Q: The target here is a transcriptional regulator from the Rhizobium/Agrobacterium group, possibly one domain of it. The binder is an 85-residue minibinder.
Target sequence: MSDTKPNYDSVAASEHFQRVIRETFGQDERPAEIKHVAEVYLNMISILDIVFAMGQAFESMQLTSEQRQLFDRARGPLQSLMHGIGTGVTNLAPSKGEPDGDA
Starting binder sequence: MSKLDRFDEIEESFDRNLEELQEAQRKGSSAKRLIRLIIRTYGTTSIDIARLLIDAIDDPERKEELRSLIDFWENFFNPFGIFAN

Predicted complex (target, then binder):
């Protein structure tokens, strides 16, 4: 018997969370706040981490010439995305460049 | 059109979206607008690149597993209406 992950049904989990959020907050019109913006940047990091992990896993494999070209081509844009997210998060921080922030 | 040419299109779209996001941040736009621009700028670009890489995978079971993961994230952000509404 192989050692497999816990038996999670990711589609069912996603549908469940989407329903809970919609039922709980579907008519909530309160404005989003800066902390919610930061959470979205964290979600973008999570997606990007998956893509980087795929790239690293594929680099350890025997790739065709065409596959290698595609993954090499993607490296620059993926690095630019990560750096851009970091810059965006830094620009949300209240301490940088603000007179009160240095206190 | 080659997959390499598709990367050029993705980068051009990313650059345009990033400029709009950066301007919105400098102007102190609402958090709702910033969230929409962040997902459009980074979310769609990350997903587009991931799909191009996944399409290059030879192992059909691994390809399908990775497609399901990317579909989850894309569907997770689109149906909640944080940015589409």
């Amino acid at each position: 018997m192989s050692d497999t992950k816990p038996n999670y049904d990711s589609v069912a989990a996603s549908e469940h969370f989407q329903r809970v959020i919609r039922e709980t907050f579907g008519q909530d019109e309160r404005p989003a706040e800066i902390k919610h913006v930061a959470e979205v940047y964290l979600n973008m990091i999570s997606i990007l981490d998956i893509v980087f992990a795929m790239g690293q896993a594929f680099e350890s494999m025997q790739l065709t010439s065409e596959q290698r070209q595609l993954f090499d081509r993607a490296r620059g844009p993926l690095q630019s995305l990560m750096h851009g997210i970091g810059t965006g998060v830094t620009n949300l921080a209240p301490s940088k460049g603000e007179p009160d922030g240095d206190a | 059109m080659s997959k390499l040419d598709r990367f050029d299109e993705i980068e051009e779209s990313f650059d345009r979206n990033l400029e709009e996001l950066q301007e919105a941040q400098r102007k102190g736009s609402s958090a709702k607008r910033l969230i929409r621009l962040i997902i459009r700028t980074y979310g769609t670009t990350s997903i587009d690149i991931a799909r191009l890489l996944i399409d290059a995978i030879d192992d059909p079971e691994r390809k399908e597993e990775l497609r399901s993961l990317i579909d989850f994230w894309e569907n997770f952000f689109n149906p909640f209406g944080i940015f589409a509404n």
How does the starting design sit?

A: It lays three helices against the target's helices. Binding strength and binding poses alike are computed here, not measured. On binder helix 1, L4 and F7 lie by the target's L70, R73 and A74, while D8 and E11 form salt bridges with the target's R73. Helix 2 runs through the middle: I35 and I38 meet the target's V40, Y42 hydrogen-bonds to the backbone of its G84, and L53 reaches its F71. On helix 3, W73 and F77 both meet the target's I47. Each variant below is compared with the working design, the best one so far.

Q: Start with L4I, E11F and A31L together. What happens?

A: The variant is predicted to bind far more weakly, so the working design stays as it is. Beforehand, L4 touches the target's Q69, L70 and R73, E11 pairs with R73 and rests on P77, and A31 sits by A32 and E33. The model gives no reliable placement afterwards, so new contacts can't be read. One likely factor is that phenylalanine has no charge to offer R73, but the three swaps aren't separated.

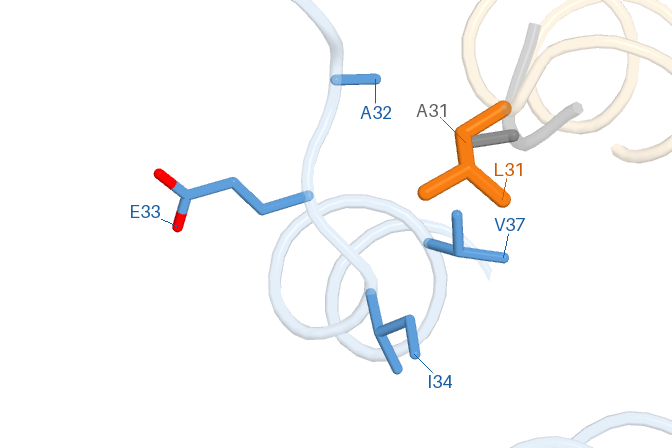
Binder swap A31L near the target's A32, E33, I34 and V37, with the old side chain gray, the new one orange and the target's residues blue. Each close-up shows one of several predicted models, with close polar atoms joined by dashes; some don't hold up in repeat predictions, and the text doesn't count them.

Q: What about F7L with F14Y, both on helix 1?

A: This pair is predicted to boost binding, and both swaps are carried forward. L7 keeps the target's R73 and A74 and adds L70. Y14 still lies against L81 and now hydrogen-bonds to the backbone of the target's S80. Tyrosine probably helps by adding a polar group while keeping the ring. Elsewhere, Y42 loses L81 and W73 loses S46, and the two swaps' shares are unknown.

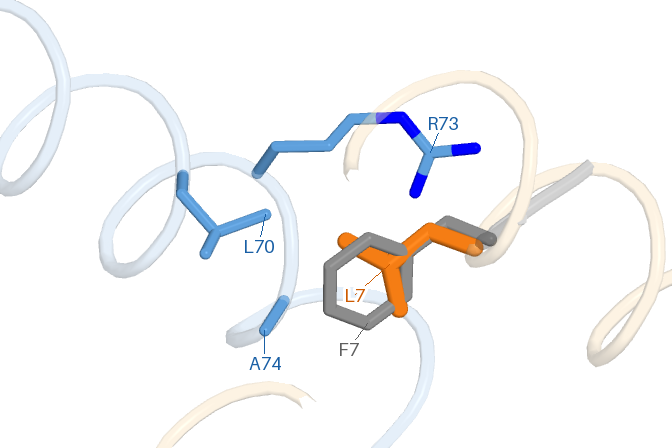
Binder swap F7L beside the target's L70, R73 and A74.

Q: Now A50L on helix 2, D58Q in the loop after it, and W73Y on helix 3?

A: Together they are predicted to be strongly damaging, and none is kept. L50 holds the target's V51 and adds M54, and Y73 still meets I50. Q58, however, all but loses the target's Q67, to which D58 hydrogen-bonds. The binder also settles differently. The extra bulk at 50 may be hard to fit, though the trio leaves that open.

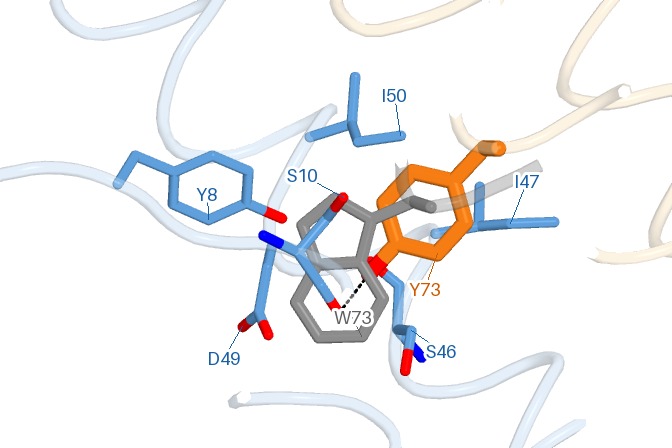
Binder swap W73Y near the target's Y8, S10, S46, I47, D49 and I50.

Q: Try L53Q on helix 2 with L66V on helix 3.

A: The variant is predicted to be tolerated, with no clear change either way, so the working design stands. Q53 keeps the target's F71 but gives up F58 and L70. V66 keeps F58 and gains M54, and Y42 picks up L81. Perhaps the greasy contact lost at 53 is offset by these gains.

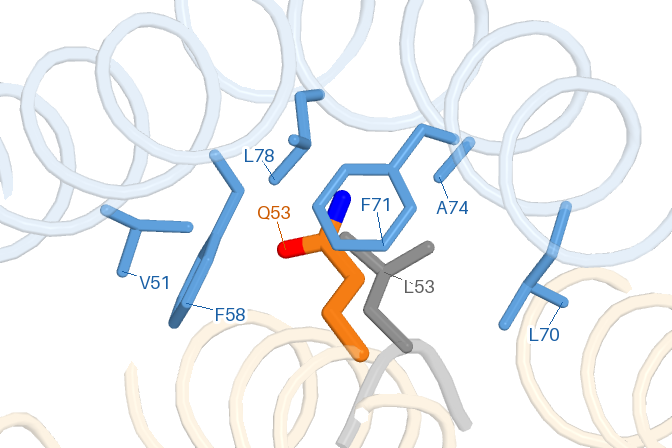
Binder swap L53Q near the target's V51, F58, L70, F71, A74 and L78.

Q: And L4Y, with S29W in the loop between helices 1 and 2?

A: It is expected to be a weaker binder, and the pair is dropped. Y4 stays by the target's L70 and R73 but leaves Q69, while position 29 has no lasting contact before or after. I35 trades the target's H36 for F25, W73 gains F17, and F76 gains Q18. These contacts don't explain the loss.

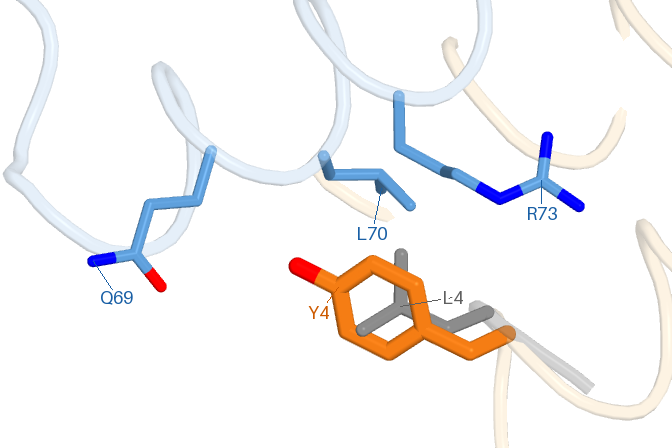
Binder swap L4Y beside the target's Q69, L70 and R73.

Q: What do Y42W and S46M do in the middle of helix 2?

A: They are predicted to destabilize the complex severely, so Y42 and S46 remain. W42 keeps the target's Y41, M44, G84 and I85 and adds L81, but the hydrogen bond to G84's backbone is gone. M46 newly meets M44, I47, L48 and L81, where S46 makes only glancing contact. Meanwhile A31 loses E33, I35 loses H36, and A50 loses V51. More contact at the swapped positions doesn't rescue the variant; the larger side chains may disturb their surroundings.

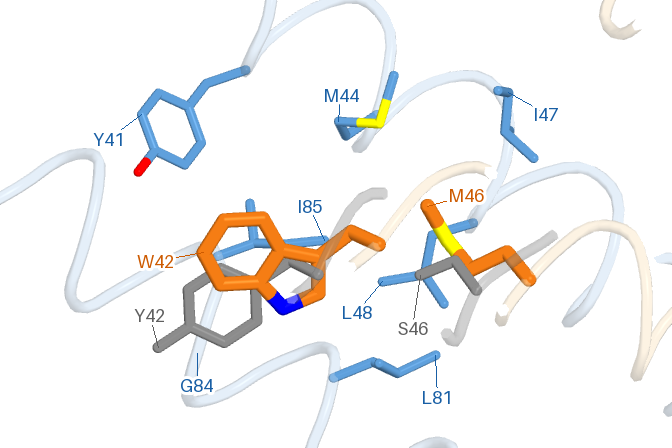
Binder swaps Y42W and S46M near the target's Y41, M44, I47, L48, L81, G84 and I85.

Q: How about L53I with E65Q and S68D?

A: Binding is predicted to diminish, and the working design is unchanged. I53 keeps the target's F58 and F71 and swaps L70 for M54. Position 65 has no lasting contact in either version, and D68 loses only S68's faint brush with P6. The binder moves in the model, with Y14 gaining S80 and Y42 gaining L81. Nothing in the contacts accounts for the drop.

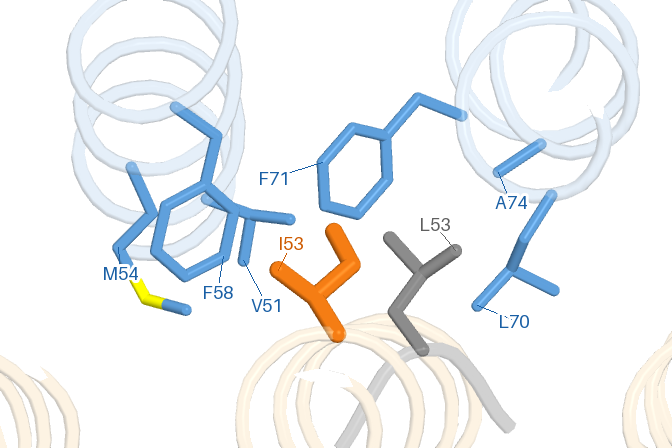
Binder swap L53I near the target's V51, M54, F58, L70, F71 and A74.

Q: Then S29G, E65Q and I70V?

A: This variant, too, is predicted to bind more weakly, and it is set aside. G29 only grazes the target's P31 and A32, and position 65 again makes no lasting contact. V70 loses I70's slight touch on M54, perhaps because valine is smaller. On helix 2, A31 loses E33, and I35 loses both H36 and V37; the swaps themselves don't show why.

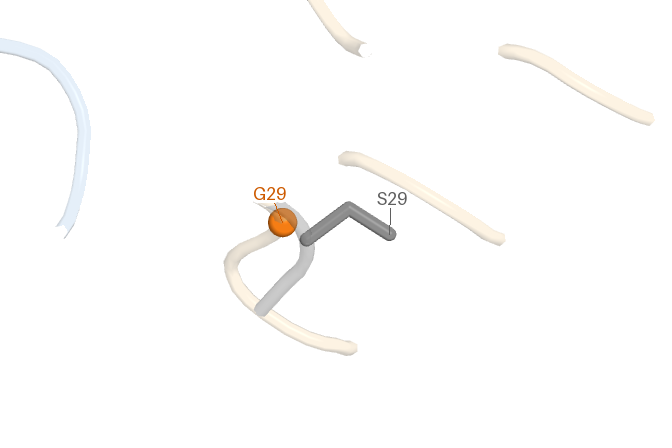
Binder swap S29G, with the old binder laid onto the new pose and no target residue close enough to be drawn.

Q: Next, Q25D on helix 1, I38W on helix 2 and I57L in the following loop?

A: The trio is predicted to be highly disadvantageous, so all three positions revert. D25 loses Q25's hydrogen bond to the target's Y41. W38 keeps V40 but exchanges Y41 for M44 and I85, and L57 keeps F71 but leaves F58. The binder shifts, and Y42 loses both Y41 and its bond to G84's backbone. Tryptophan's size may force some of this, but the trio can't prove it.

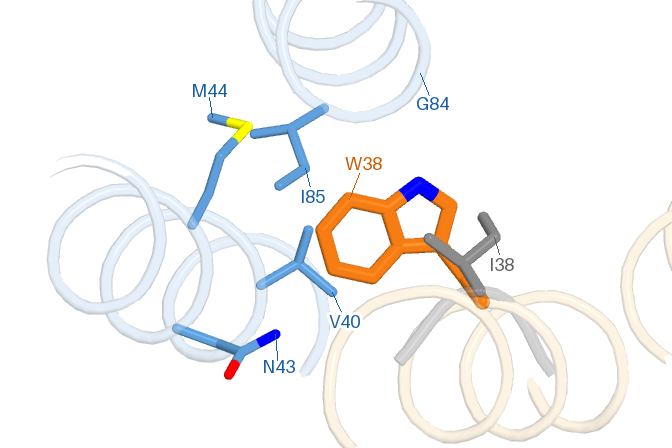
Binder swap I38W near the target's V40, N43, M44, G84 and I85, with the old binder laid onto the new pose.

Q: What about Y14F, I38H and F77M?

A: A much weaker binder is expected, and none of the swaps is adopted. F14 keeps the target's L81 but lacks the hydroxyl that bonds to S80's backbone. H38 keeps Y41, loses V40, and gains G88, L92 and a hydrogen bond to G88's backbone. M77 loses all of F77's partners: N43, M44 and I47. The binder is also displaced, and A31 loses A32 and E33. Losing the aromatic ring at 77 is one plausible cause among several.

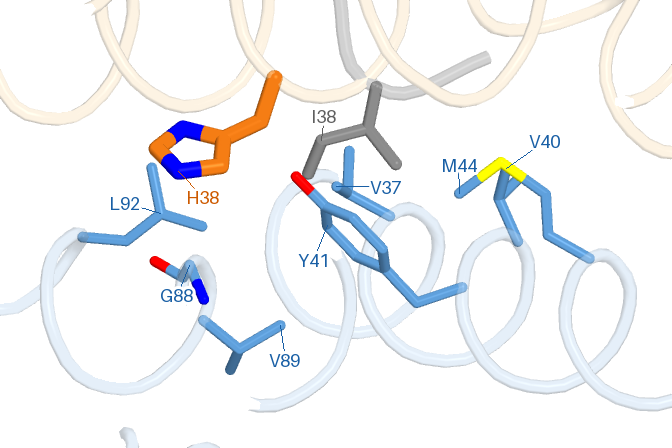
Binder swap I38H near the target's V37, V40, Y41, M44, G88, V89 and L92.

Q: Positions 25, 38 and 57 again, now as Q25M, I38K and I57Y?

A: Predicted binding falls sharply, and the working design keeps its own residues. There, Q25 bonds to the target's Y41, I38 covers V40 and Y41, and I57 lies against F58 and F71. The variant's placement is too uncertain to read. A charged lysine probably suits the greasy surroundings of 38 poorly, but the other two swaps may contribute.

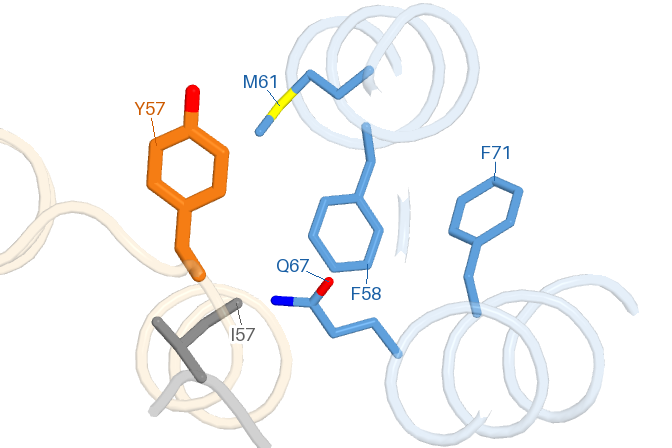
Binder swap I57Y near the target's F58, M61, Q67 and F71.

Q: Now I57L with L66Y?

A: This one is predicted to stabilize the complex, and both swaps join the working design. L57 keeps the target's F58 but loses F71. Y66 keeps F58 and adds M54, plausibly because its ring is larger than leucine's side chain. W73 exchanges I50 for N43 and S46. I57L also appears in the failed trio with Q25D and I38W, so its own effect stays unclear.

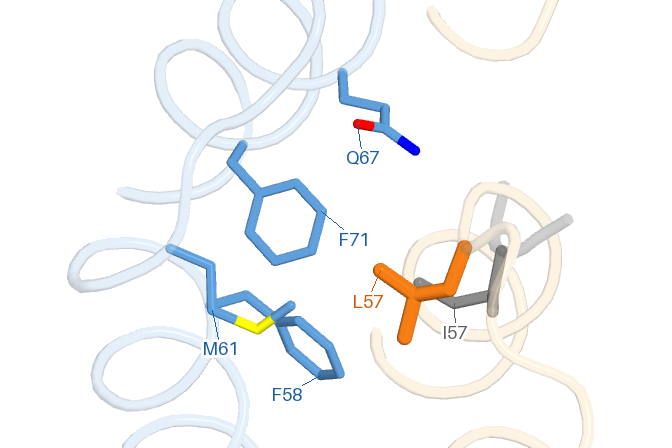
Binder swap I57L near the target's F58, M61, Q67 and F71.

Q: Does a charge work at 7? Take L7K with K32E.

A: The pair is predicted to be severely damaging, and L7 and K32 stay. L7 touches the target's L70, R73 and A74, while K32 has no lasting contact. No dependable placement emerges for the variant. Lysine at 7 would put a positive charge near the positive R73, a likely problem, though K32E isn't ruled out.

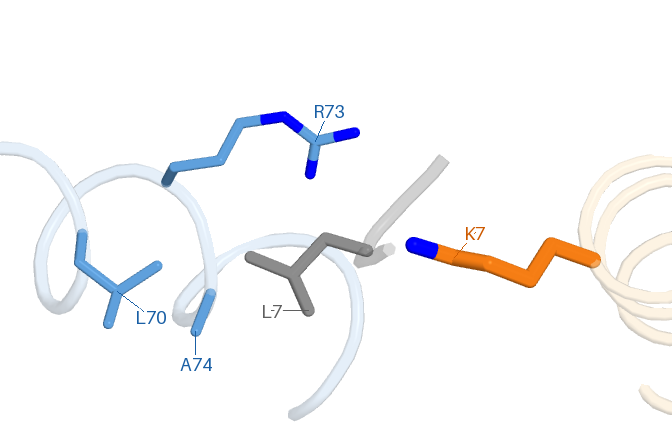
Binder swap L7K near the target's L70, R73 and A74, with the variant laid onto the earlier design's pose.

Q: And L7Y, L53Q and L69M?

A: The variant is predicted to bind far more weakly, and it is discarded. In the working design L7 lies by the target's L70, R73 and A74, L53 by M54, L70, F71 and A74, and L69 by I50. The new arrangement can't be trusted. Polar glutamine may fit poorly among L53's greasy neighbors, yet L53Q was tolerated alongside L66V, so its company or setting matters.

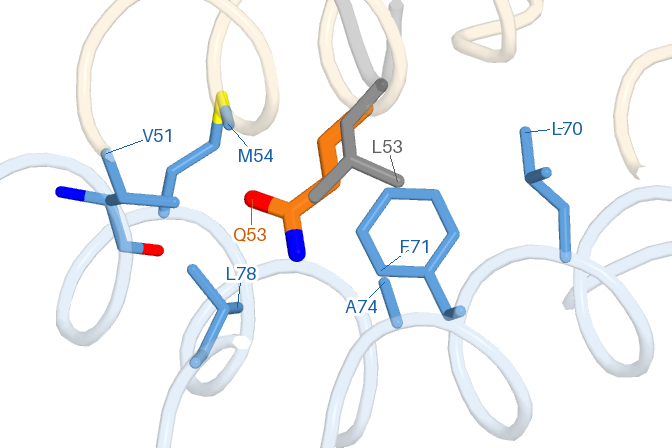
Binder swap L53Q near the target's V51, M54, L70, F71, A74 and L78, with the variant laid onto the earlier design's pose.

Q: What of E11L and L21Y on helix 1?

A: They are predicted to destabilize the complex strongly, so E11 and L21 are retained. L11 still rests on the target's P77 but loses the salt bridge with R73, since leucine carries no charge. Y21 gains a hydrogen bond to the target's Y41, where L21 makes only slight contact. Y42's bond to G84's backbone also disappears, and L53 loses M54. The lost charge pairing is a reasonable suspect, not an isolated cause.

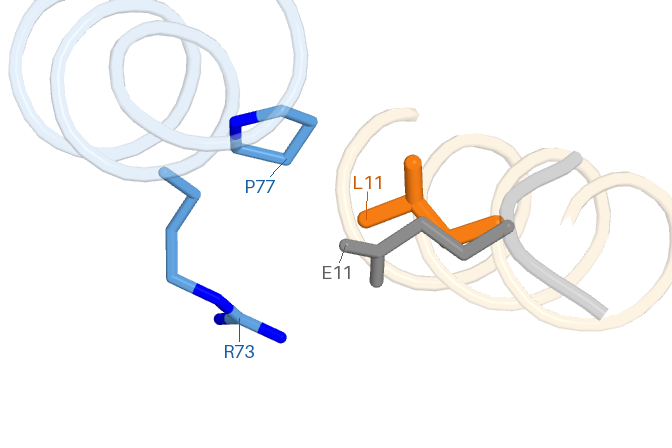
Binder swap E11L beside the target's R73 and P77.

Q: L4F with L53Q?

A: Another large predicted loss, and neither swap is kept. L4 starts against the target's Q69, L70 and R73, and L53 against M54, L70, F71 and A74. With no reliable placement for the variant, its contacts can't say which swap does the harm. The added ring at 4 may simply be too large.

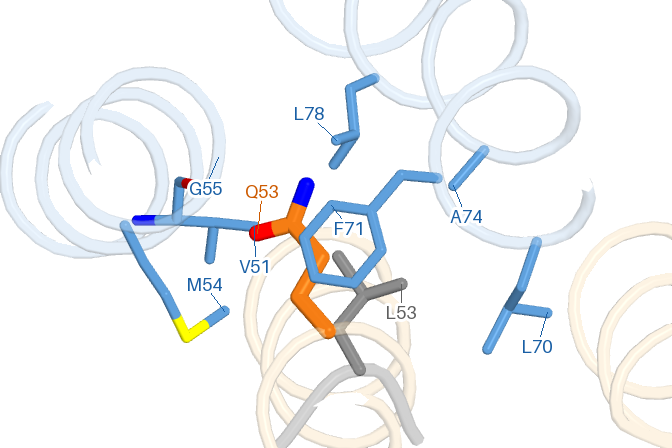
Binder swap L53Q near the target's V51, M54, G55, L70, F71, A74 and L78, with the variant laid onto the earlier design's pose.

Q: How does A56N with Y66Q fare?

A: It is expected to be a weaker binder, and the working design holds. N56 keeps the binder's backbone hydrogen bond to the target's Q67, and its side chain adds one to Q67's backbone plus contact with L70. Q66 keeps F58 but loses M54, and L53 swaps M54 and L70 for F58. The missing aromatic ring at 66 may outweigh the gains at 56.

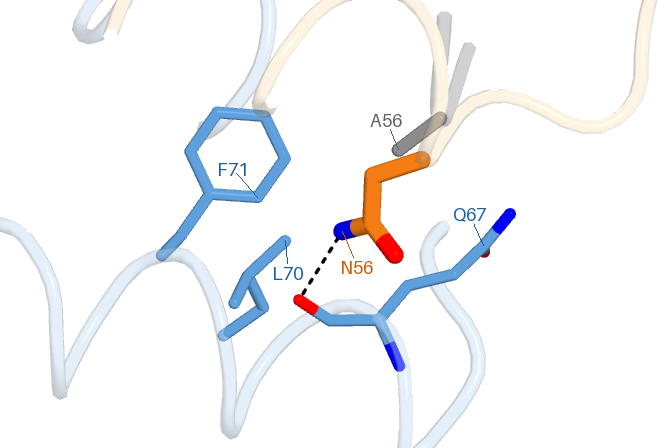
Binder swap A56N beside the target's Q67, L70 and F71.

Q: Now L53M, W73I and, near the end of the chain, F80L?

A: The trio is predicted to be advantageous, and all three swaps are carried forward. M53 keeps the target's F71 and A74 and trades M54 and L70 for F58. I73 keeps I47, gains I50 and gives up N43 and S46. L80 only skims R22, where F80 has no lasting contact. I54 also gains F58, and I70 gains M54. Both inner swaps stay nonpolar, which probably suits these greasy surroundings.

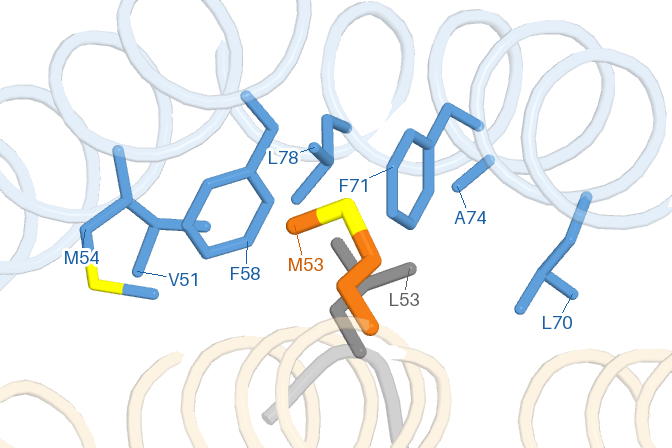
Binder swap L53M near the target's V51, M54, F58, L70, F71, A74 and L78.

Q: And I49A with L57N?

A: Binding is predicted to diminish greatly, and I49 and L57 remain. A49 nearly loses the target's L78, as its side chain is much smaller. N57 keeps F58 but loses F71. Nearby, M53 loses A74 and A56 loses F71. Both swaps cut greasy contact, so the blame can't be divided.

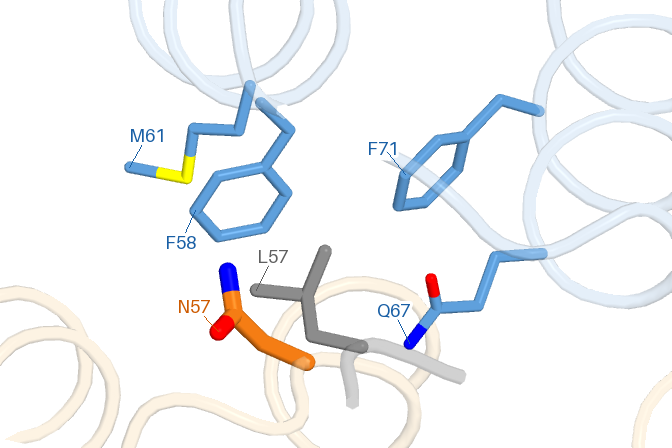
Binder swap L57N near the target's F58, M61, Q67 and F71.

Q: Which design is the overall best, and how does it compare with the start?

A: It is the working design carrying F7L, F14Y, L53M, I57L, L66Y, W73I and F80L, and it is predicted to bind far more tightly than the start.
Final binder sequence: MSKLDRLDEIEESYDRNLEELQEAQRKGSSAKRLIRLIIRTYGTTSIDIARLMIDALDDPERKEEYRSLIDFIENFFNPLGIFAN

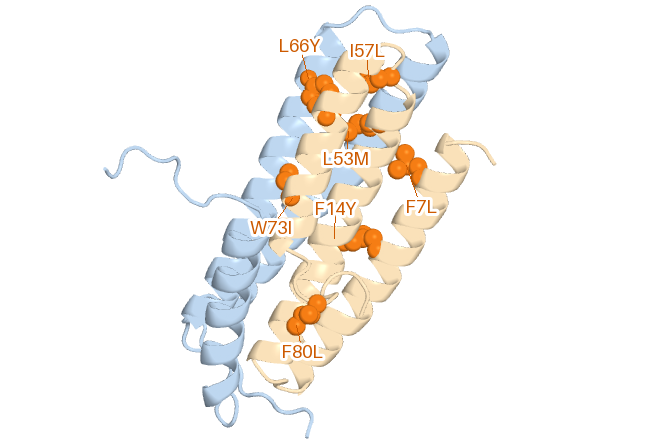
The whole final complex, with the target pale blue, the binder pale orange and the side chains that differ from the start shown as orange spheres.

Q: So what does this target want from a binder?

A: Every variant combines swaps, so these are leanings, not proofs. The predictions favor leucine at 4 and 7, against the target's R73 and its neighbors; isoleucine, tyrosine and phenylalanine at 4, and lysine and tyrosine at 7, all appear in weaker variants. They favor acids at 8 and 11: D8 pairs with R73 in the final model, where E11 keeps only P77, yet both variants that replace E11 with a greasy residue fall far behind.

On helix 2, they favor isoleucine at 38 over tryptophan, histidine or lysine, and at 49 over alanine. Tyrosine at 42 both covers greasy residues and bonds to G84's backbone. Position 53 favors leucine or methionine; glutamine is tolerated once but appears in two large losses. At 57, leucine sits in the best design, while asparagine and tyrosine appear in much weaker ones.

On helix 3, tyrosine at 66 spans the target's M54 and F58, isoleucine at 73 meets I47 and I50, and phenylalanine at 77 fills the space by N43, M44 and I47.

What to avoid, on these predictions, is a positive charge near R73, polar or charged groups in the greasy center, and extra bulk where the fit is already close. More contacts alone don't guarantee a better prediction, as Y42W with S46M shows.